The binder covers a patch of helices, strands and loops on UPF0502 protein Acid_1185 from Solibacter usitatus, where glutamates and arginines lie among nonpolar side chains and exposed backbone.

Target sequence: MDWQLDAAELRVLGALMEKEATTPDYYPMSLNALVNACNQKSNREPVVNFDEETVETALHELRAKGLSSRISGESRVPKHEQRFVEKFNLGRREAAVMCVLMLRGPQTVGELRGRTERIFTFDDLEGVESTLQRLAEIGFVKKLPRQTGYKEQRWAQLLAGDIEVAEEAAPAMMERGASDRDRIAALEEEVAELKRAFEQFRRNFE

Starting minibinder, 77 residues: MDVEKILKKFGFTDAEIAKILKLIADDDDDDDDFRRLRLYYYRELRRRYYARMRHSNDDDDDAFRLLNYLKRLAYRR

Modelled complex:
Amino acid sequence: MDWQLDAAELRVLGALMEKEATTPDYYPMSLNALVNACNQKSNREPVVNFDEETVETALHELRAKGLSSRISGESRVPKHEQRFVEKFNLGRREAAVMCVLMLRGPQTVGELRGRTERIFTFDDLEGVESTLQRLAEIGFVKKLPRQTGYKEQRWAQLLAGDIEVAEEAAPAMMERGASDRDRIAALEEEVAELKRAFEQFRRNFE
Amino acid sequence: MDVEKILKKFGFTDAEIAKILKLIADDDDDDDDFRRLRLYYYRELRRRYYARMRHSNDDDDDAFRLLNYLKRLAYRR
């Protein structure tokens, strides 16, 4: 690859790929919708608060790299779409894995299986592993060295450049309370989405 | 990959399939009408592809690859 993505470009590209697969009725995306997608509290690591200028600059760079298109001649509001998947002839499995790695950073095979489910449901861990091997052959991912405190090695995307894992202590393992907090956070996001959808629906009847 | 079978699965008529196959076979045409038709059929297949995916995760990878092939064709310039 003759290019590297910065953090904003990586997030924007990953969000476009995610929304194309999970909410295609709202794709291609306006700038405003894309900013909201990048800044989601769920399915994002880290959670960010990009403004429109940041996202628009990232889109400009992605277009210059041939990874995004702006559709302006057919709509009053410009819309944006990813060109990464077809440019590299990725299958649905490869696209799903890359999407999660772009949005959440390094992942174990087990995490990938769970976190790709809304995009592509893998039957088993072997399917995820073989997908990662194909992506590694292309040069899009690599397996990171085992980190102290982790039971399994993680995989990382290479679109933002080669990733060197610094020698650091592994994060302290979270207790069951932390798992419950993660579940609660996910439920709160789902409730907020439902509230927004309900308010939109209610407005149509007032 | 059997393009006709895939397109029939997504509800394209025989007349539409013939047009799509011609657009695929014509690889040197810079005609604006051909470009508009390629974009139209790409977007139409995309709409039907994702509508079908709402009801099934049992995806034919050939359909996904055909969709992306039509996308490459539509954006070729």

At the start, the binder meets this surface through helix 3, helix 4 and the loop between them. All structures and changes in binding here come from computation, not measurement. Replacements are always in the binder, and each variant is built on the running best, initially the starting design.

Q: Do D14A, M53W and N57R confer improved recognition of the target?

A: No; predicted recognition is about the same, and they are dropped. In helix 3, W53 rests against target R92 and I119, where methionine only grazed R92. Loop residue R57 turns a faint contact with target T121 into a hydrogen bond, while position 14 in helix 2 stays uninvolved. Binder R72 loses a hydrogen bond, possibly offsetting these gains.

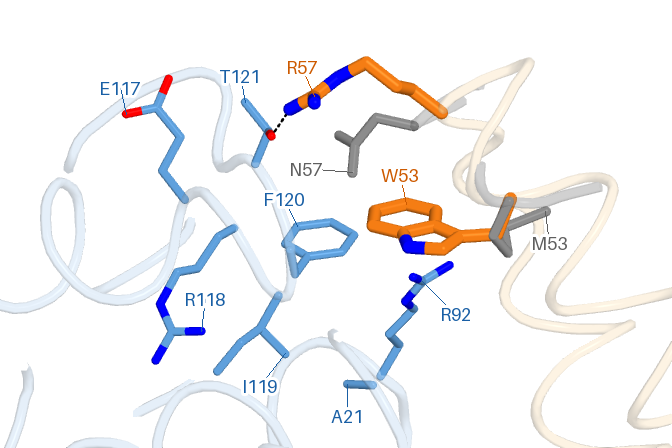
M53W and N57R near target R92, I119 and T121, with old side chains gray, new ones orange and target residues blue. In every panel, a dashed line is a polar contact in that particular model; the text follows the consensus of the predictions, so the two can differ.

Q: Do D61W and F64Q impair binding to the target?

A: Yes, predicted binding is severely impaired, with no reliable placement of the binder. In helix 4, D61 originally hydrogen-bonds to the target R92 backbone, and F64 covers target V85, G91 and R92. Polar glutamine probably substitutes poorly for that ring, though tryptophan may also contribute.

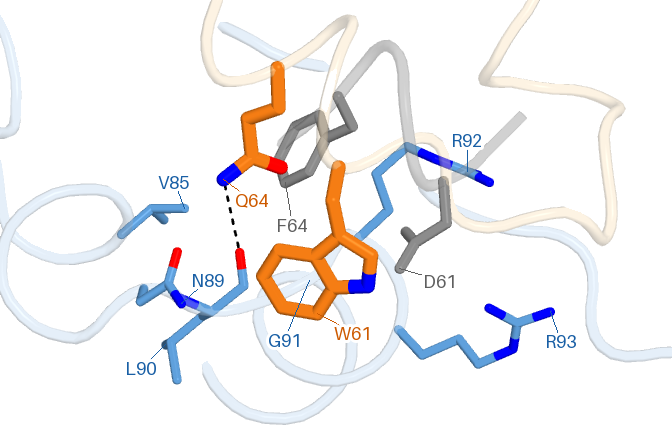
F64Q and D61W with target V85, G91 and R92.

Q: For the R65V and K71M variant, in which direction does binding move, if any?

A: Sharply downward in the prediction, leaving the bound arrangement uncertain. Valine cannot reproduce the hydrogen bond from binder R65 to the target N89 backbone, nor methionine the salt bridges from binder K71 to target E81 and E86. Either helix 4 loss could matter.

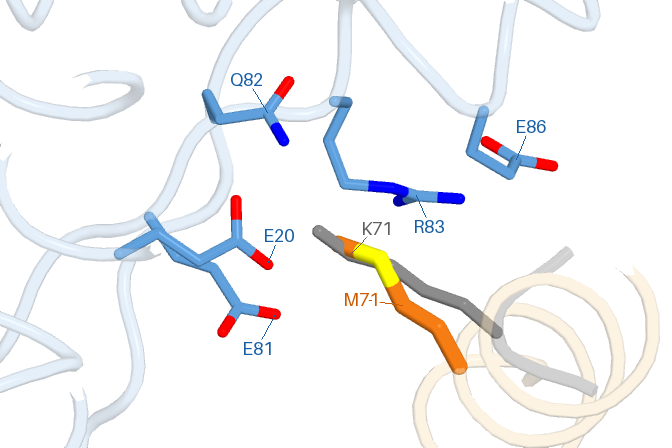
K71M beside target E81, Q82 and E86.

Q: Does the N68Q and K71R variant gain or lose affinity compared with the running best?

A: It loses much of its predicted affinity. Binder N68 and K71 both lie against target E86, and their replacements keep similar chemistry while adding length. Crowding is plausible, but there is no dependable structure to confirm it.

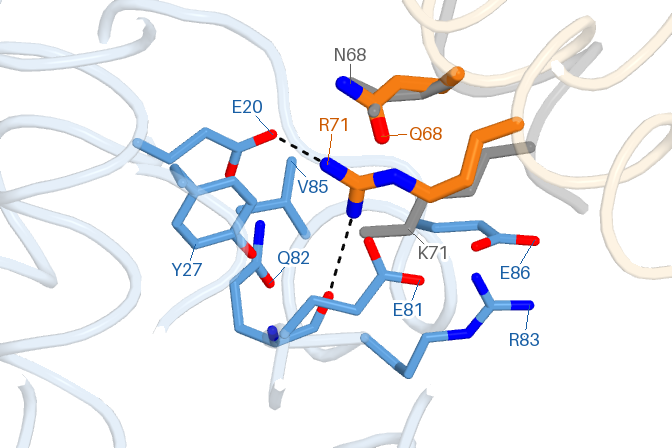
K71R and N68Q near target E81, V85 and E86.

Q: Compared with the running best, does the K71Y and Y75R version have improved binding?

A: No, computed binding declines steeply, and the new contacts cannot be assigned. The binder gives up lysine's salt bridges to target E81 and E86, along with a helix 4 tyrosine that hydrogen-bonds to target E81 and leans on target R83.

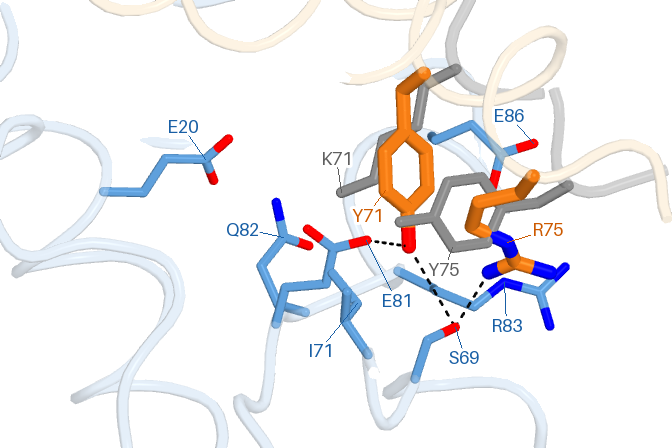
K71Y and Y75R with target E81, R83 and E86.

Q: Do Y42R, K71G and Y75R confer improved recognition of the target?

A: Yes, predicted recognition improves, and this becomes the running best. In helix 3, R42 forms salt bridges with target E81 and E86, where tyrosine made only glancing contacts. R75 pairs with both glutamates and hydrogen-bonds to target S69, despite the nearby positive charge of target R83. The arginines seem to take over from lysine, as G71 hardly reaches the target. Y75R also appears in the previous variant, so the difference lies at positions 42 or 71, or both.

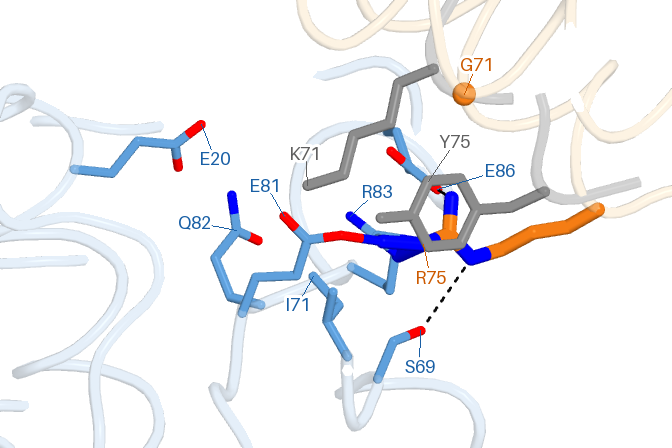
Y75R and K71G near target S69, E81, R83 and E86.

Q: Do R43H and D61E impair binding to the target?

A: No, they slightly improve modelled binding, and both are carried forward. In helix 3, H43 brushes target I71 and E81, where arginine had no steady partner. Position 61 trades a faint contact with target G91 for one with target R93. Such light contacts do not explain the gain.

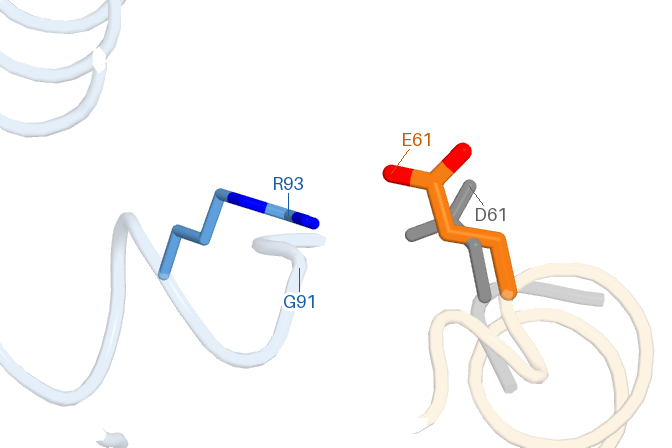
D61E beside target G91 and R93.

Q: Which way, if either, do L39M, L45F and R46M shift binding?

A: There is no clear predicted shift, so the running best stands. Within helix 3, M39 now skims target E81 and position 45 remains out of contact. M46 settles against target E20, surrendering arginine's salt bridge to target E81 and contact with target Y27. New polar contacts from binder R42 and H43 may compensate.

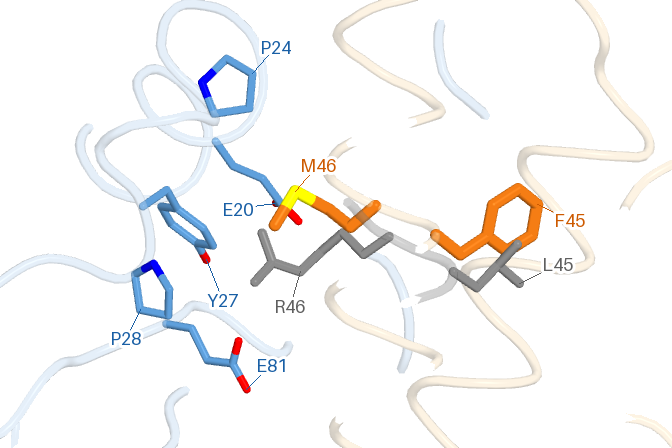
R46M and L45F with target E20, Y27 and E81.

Q: Is affinity gained or lost with N68R, G71I and R72Y?

A: A great deal of predicted affinity is lost, and the binder shifts position. R68 bridges to target E20 and E86 but forfeits asparagine's hydrogen bonds to target N89 and the L90 backbone. Y72 lies on target R83 instead of bonding to the E86 backbone, and I71 finds no steady partner. Binder R42 also loses both salt bridges, so the new charge pairs apparently cannot repay the disruption.

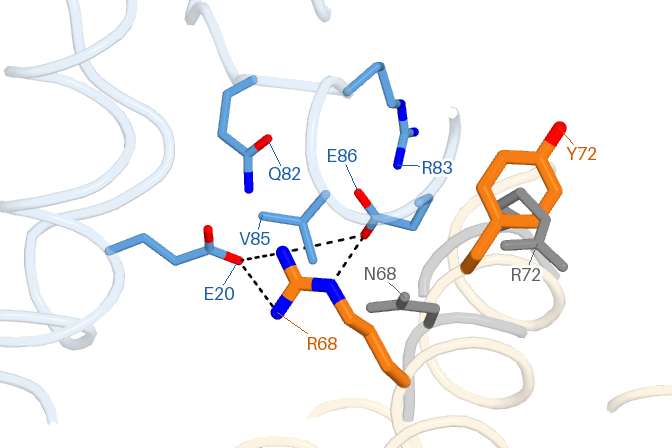
N68R and R72Y near target E20, R83 and E86, with the old binder laid onto the new pose.

Q: Does the Y50M, N68F and G71H version bind better than the running best?

A: No, it is predicted to bind far worse, without a trustworthy bound structure. Helix 3 loses the ring covering target E20, A21 and P24. Phenylalanine cannot supply the hydrogen bonds of binder N68, and histidine adds bulk near target R83 and E86. Their effects cannot be separated.

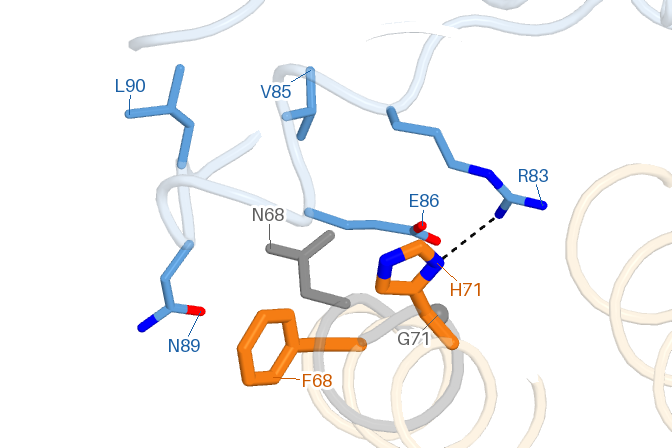
N68F and G71H with target R83, E86 and N89.

Q: Do R65F and R72K improve recognition of the target?

A: No, computed recognition worsens greatly. K72 preserves arginine's hydrogen bond to the target E86 backbone and adds one to target N89. F65, however, loses hold of the target N89 backbone, and binder N68 also loses its bond to that residue. Position 65 is the likelier cause, though it is not tested alone.

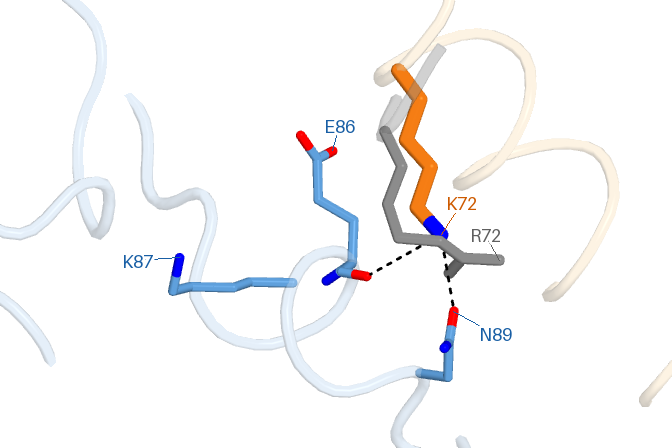
R72K beside target E86, K87 and N89.

Q: Do R42Y, G71Q and R75Y impair binding?

A: Yes, predicted binding is impaired. Y42 offers a hydrogen bond to target E81 in place of two salt bridges. Q71 reaches the target Q82 backbone, and Y75 bonds to target E81, whereas R75 in the current model merely sits near target K87. Lost charge pairing, plus lost bonds from binder R65 and N68 to target N89, may outweigh these additions.

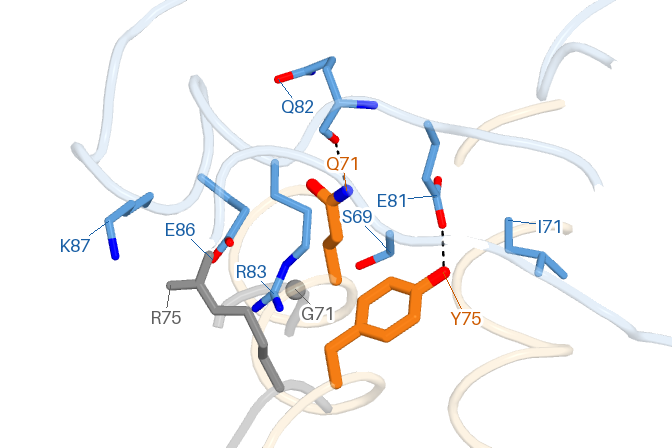
R75Y and G71Q near target E81, Q82 and K87.

Q: For R42Y, H43F and G71Q, what is the direction of any change in binding?

A: Steeply downward, as modelled. Y42 scarcely meets target E81, abandoning arginine's salt bridges. Positions 43 and 71 make firmer contacts than before, F43 against target P28 and Q71 bonding to target E81 and Q82. Yet binder N68 again loses contacts with target V85 and N89, suggesting that local gains can unsettle neighbouring ones.

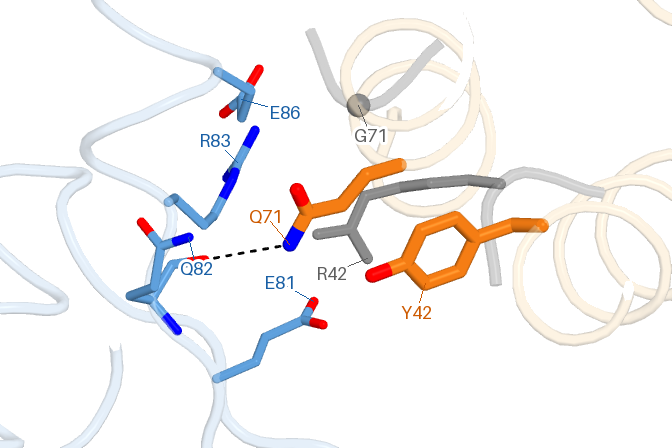
G71Q and R42Y with target E81, Q82 and E86.

Q: Does the R46M and A63G variant gain or lose affinity?

A: Neither; predicted affinity is roughly conserved, and the variant is set aside. M46 exchanges arginine's salt bridge for a fit along target E20, P24 and Y27, while position 63 in helix 4 stays unengaged. Added packing may balance the polar contacts lost by binder R42 and R65.

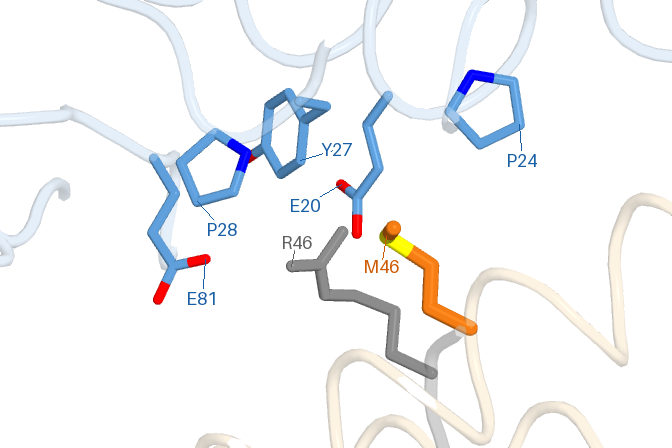
R46M beside target E20, P24 and Y27.

Q: Relative to the running best, do F64Q and R65L improve binding?

A: No, expected binding falls dramatically, and no credible complex emerges. Glutamine replaces the ring spanning target V85 and L90 to R92, while leucine cannot donate arginine's hydrogen bond to the target N89 backbone. Both plausibly put unsuitable chemistry against this stretch.

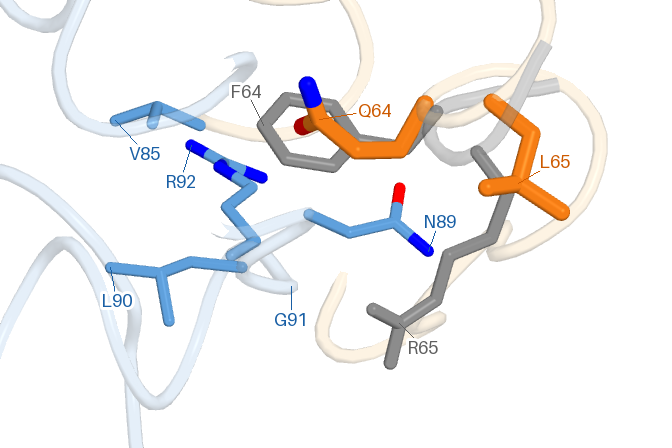
F64Q and R65L near target V85, N89, L90 and R92.

Q: Do R65L and R72N confer better recognition of the target?

A: No, predicted recognition is much poorer. L65 only brushes target N89 to G91, without the former hydrogen bond. The shorter N72 still bonds to the target E86 backbone but lacks arginine's spread across target E86, K87 and N89. Long polar side chains appear useful here.

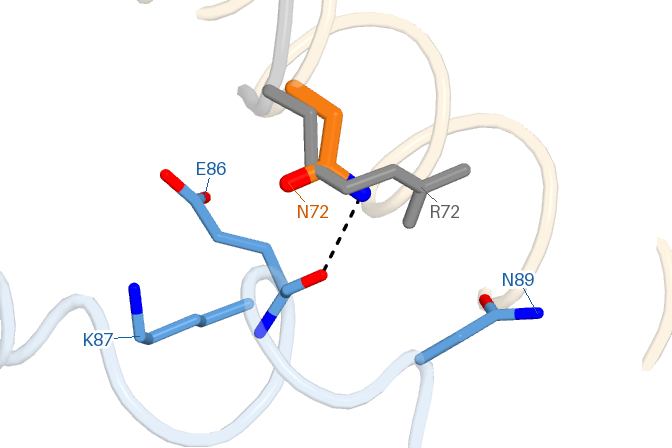
R72N with target E86, K87 and N89.

Q: Do R46M and N57K impair binding to the target?

A: No, computed binding improves slightly, giving a new running best. M46 leaves target Y27 and E81 to nestle against target E20 and P24, while K57 gives up asparagine's hydrogen bonds to target T121 and grazes target F120. Binder R42 switches to target E20, and binder H43 bonds to target E81. Earlier R46M variants come out level, so methionine cannot take sole credit, and the contacts leave the gain unexplained.

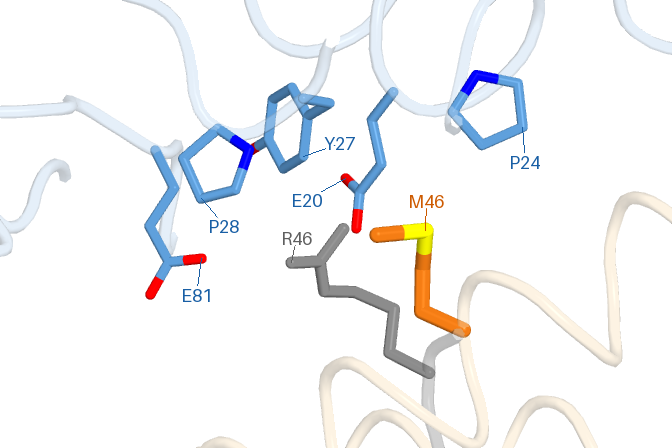
R46M near target E20, P24, Y27 and E81.

Q: In which direction, if any, do D59Y, R65S and R75H move binding?

A: Downward: predicted binding deteriorates. In the loop, Y59 swaps a salt bridge with target R93 for hydrogen bonds to target T121. S65 loses the target N89 backbone, probably for lack of reach. H75 hydrogen-bonds to target E81 and E86, but mostly neutral histidine lacks arginine's salt bridges.

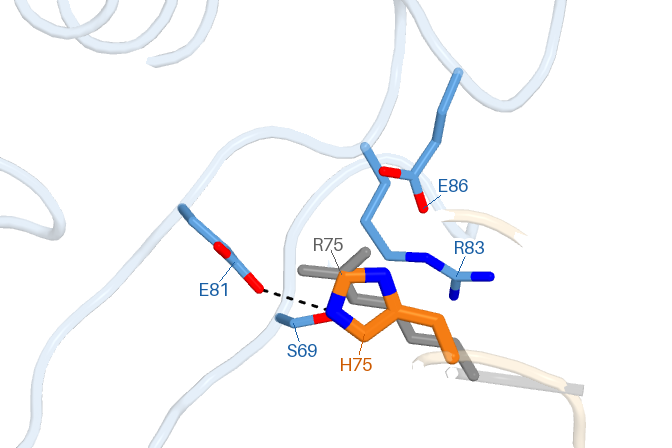
R75H beside target S69, E81, R83 and E86.

Q: Does the Y50E and R75N variant gain or lose affinity against the running best?

A: It loses heavily in predicted affinity, and its placement is uncertain. Glutamate replaces a ring lying on target E20, A21 and P24, while asparagine removes the charge paired with target E81 and E86. Both make the binder more negative opposite acidic residues, which is probably unfavorable.

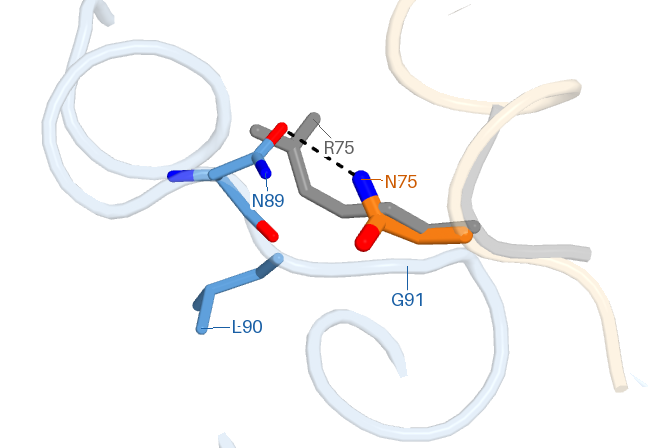
R75N with target N89, L90 and G91, the old binder laid onto the new pose.

The overall best design carries Y42R, R43H, R46M, N57K, D61E, K71G and Y75R. It is predicted to bind far better than the start, with a confidently modelled interface.

Final sequence: MDVEKILKKFGFTDAEIAKILKLIADDDDDDDDFRRLRLYYRHELMRRYYARMRHSKDDDEDAFRLLNYLGRLARRR

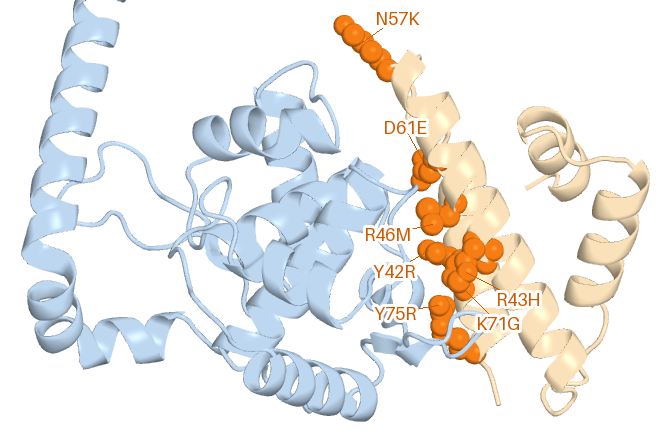
The final complex, with the target pale blue, the binder pale orange and side chains that differ from the start as orange spheres.

The predictions favor positive charge facing target E20, E81 and E86, supplied by binder R42 and R75 alongside glycine at 71. They favor aromatic rings at binder 50, over target E20, A21 and P24, and at binder 64, over target V85 and L90 to R92. Along target E86 to L90, they favor the hydrogen bonding of binder R65, N68 and R72, much of it directed at backbone. Binder position 46 accepts arginine or methionine, and position 57 also seems tolerant.

Because replacements come in groups, these individual preferences remain inferences. The predictions argue against removing either ring, putting nonpolar or short residues at binder 65, enlarging binder 68 or 71, or trading away the arginines at binder 42 and 75, even when new contacts appear in return.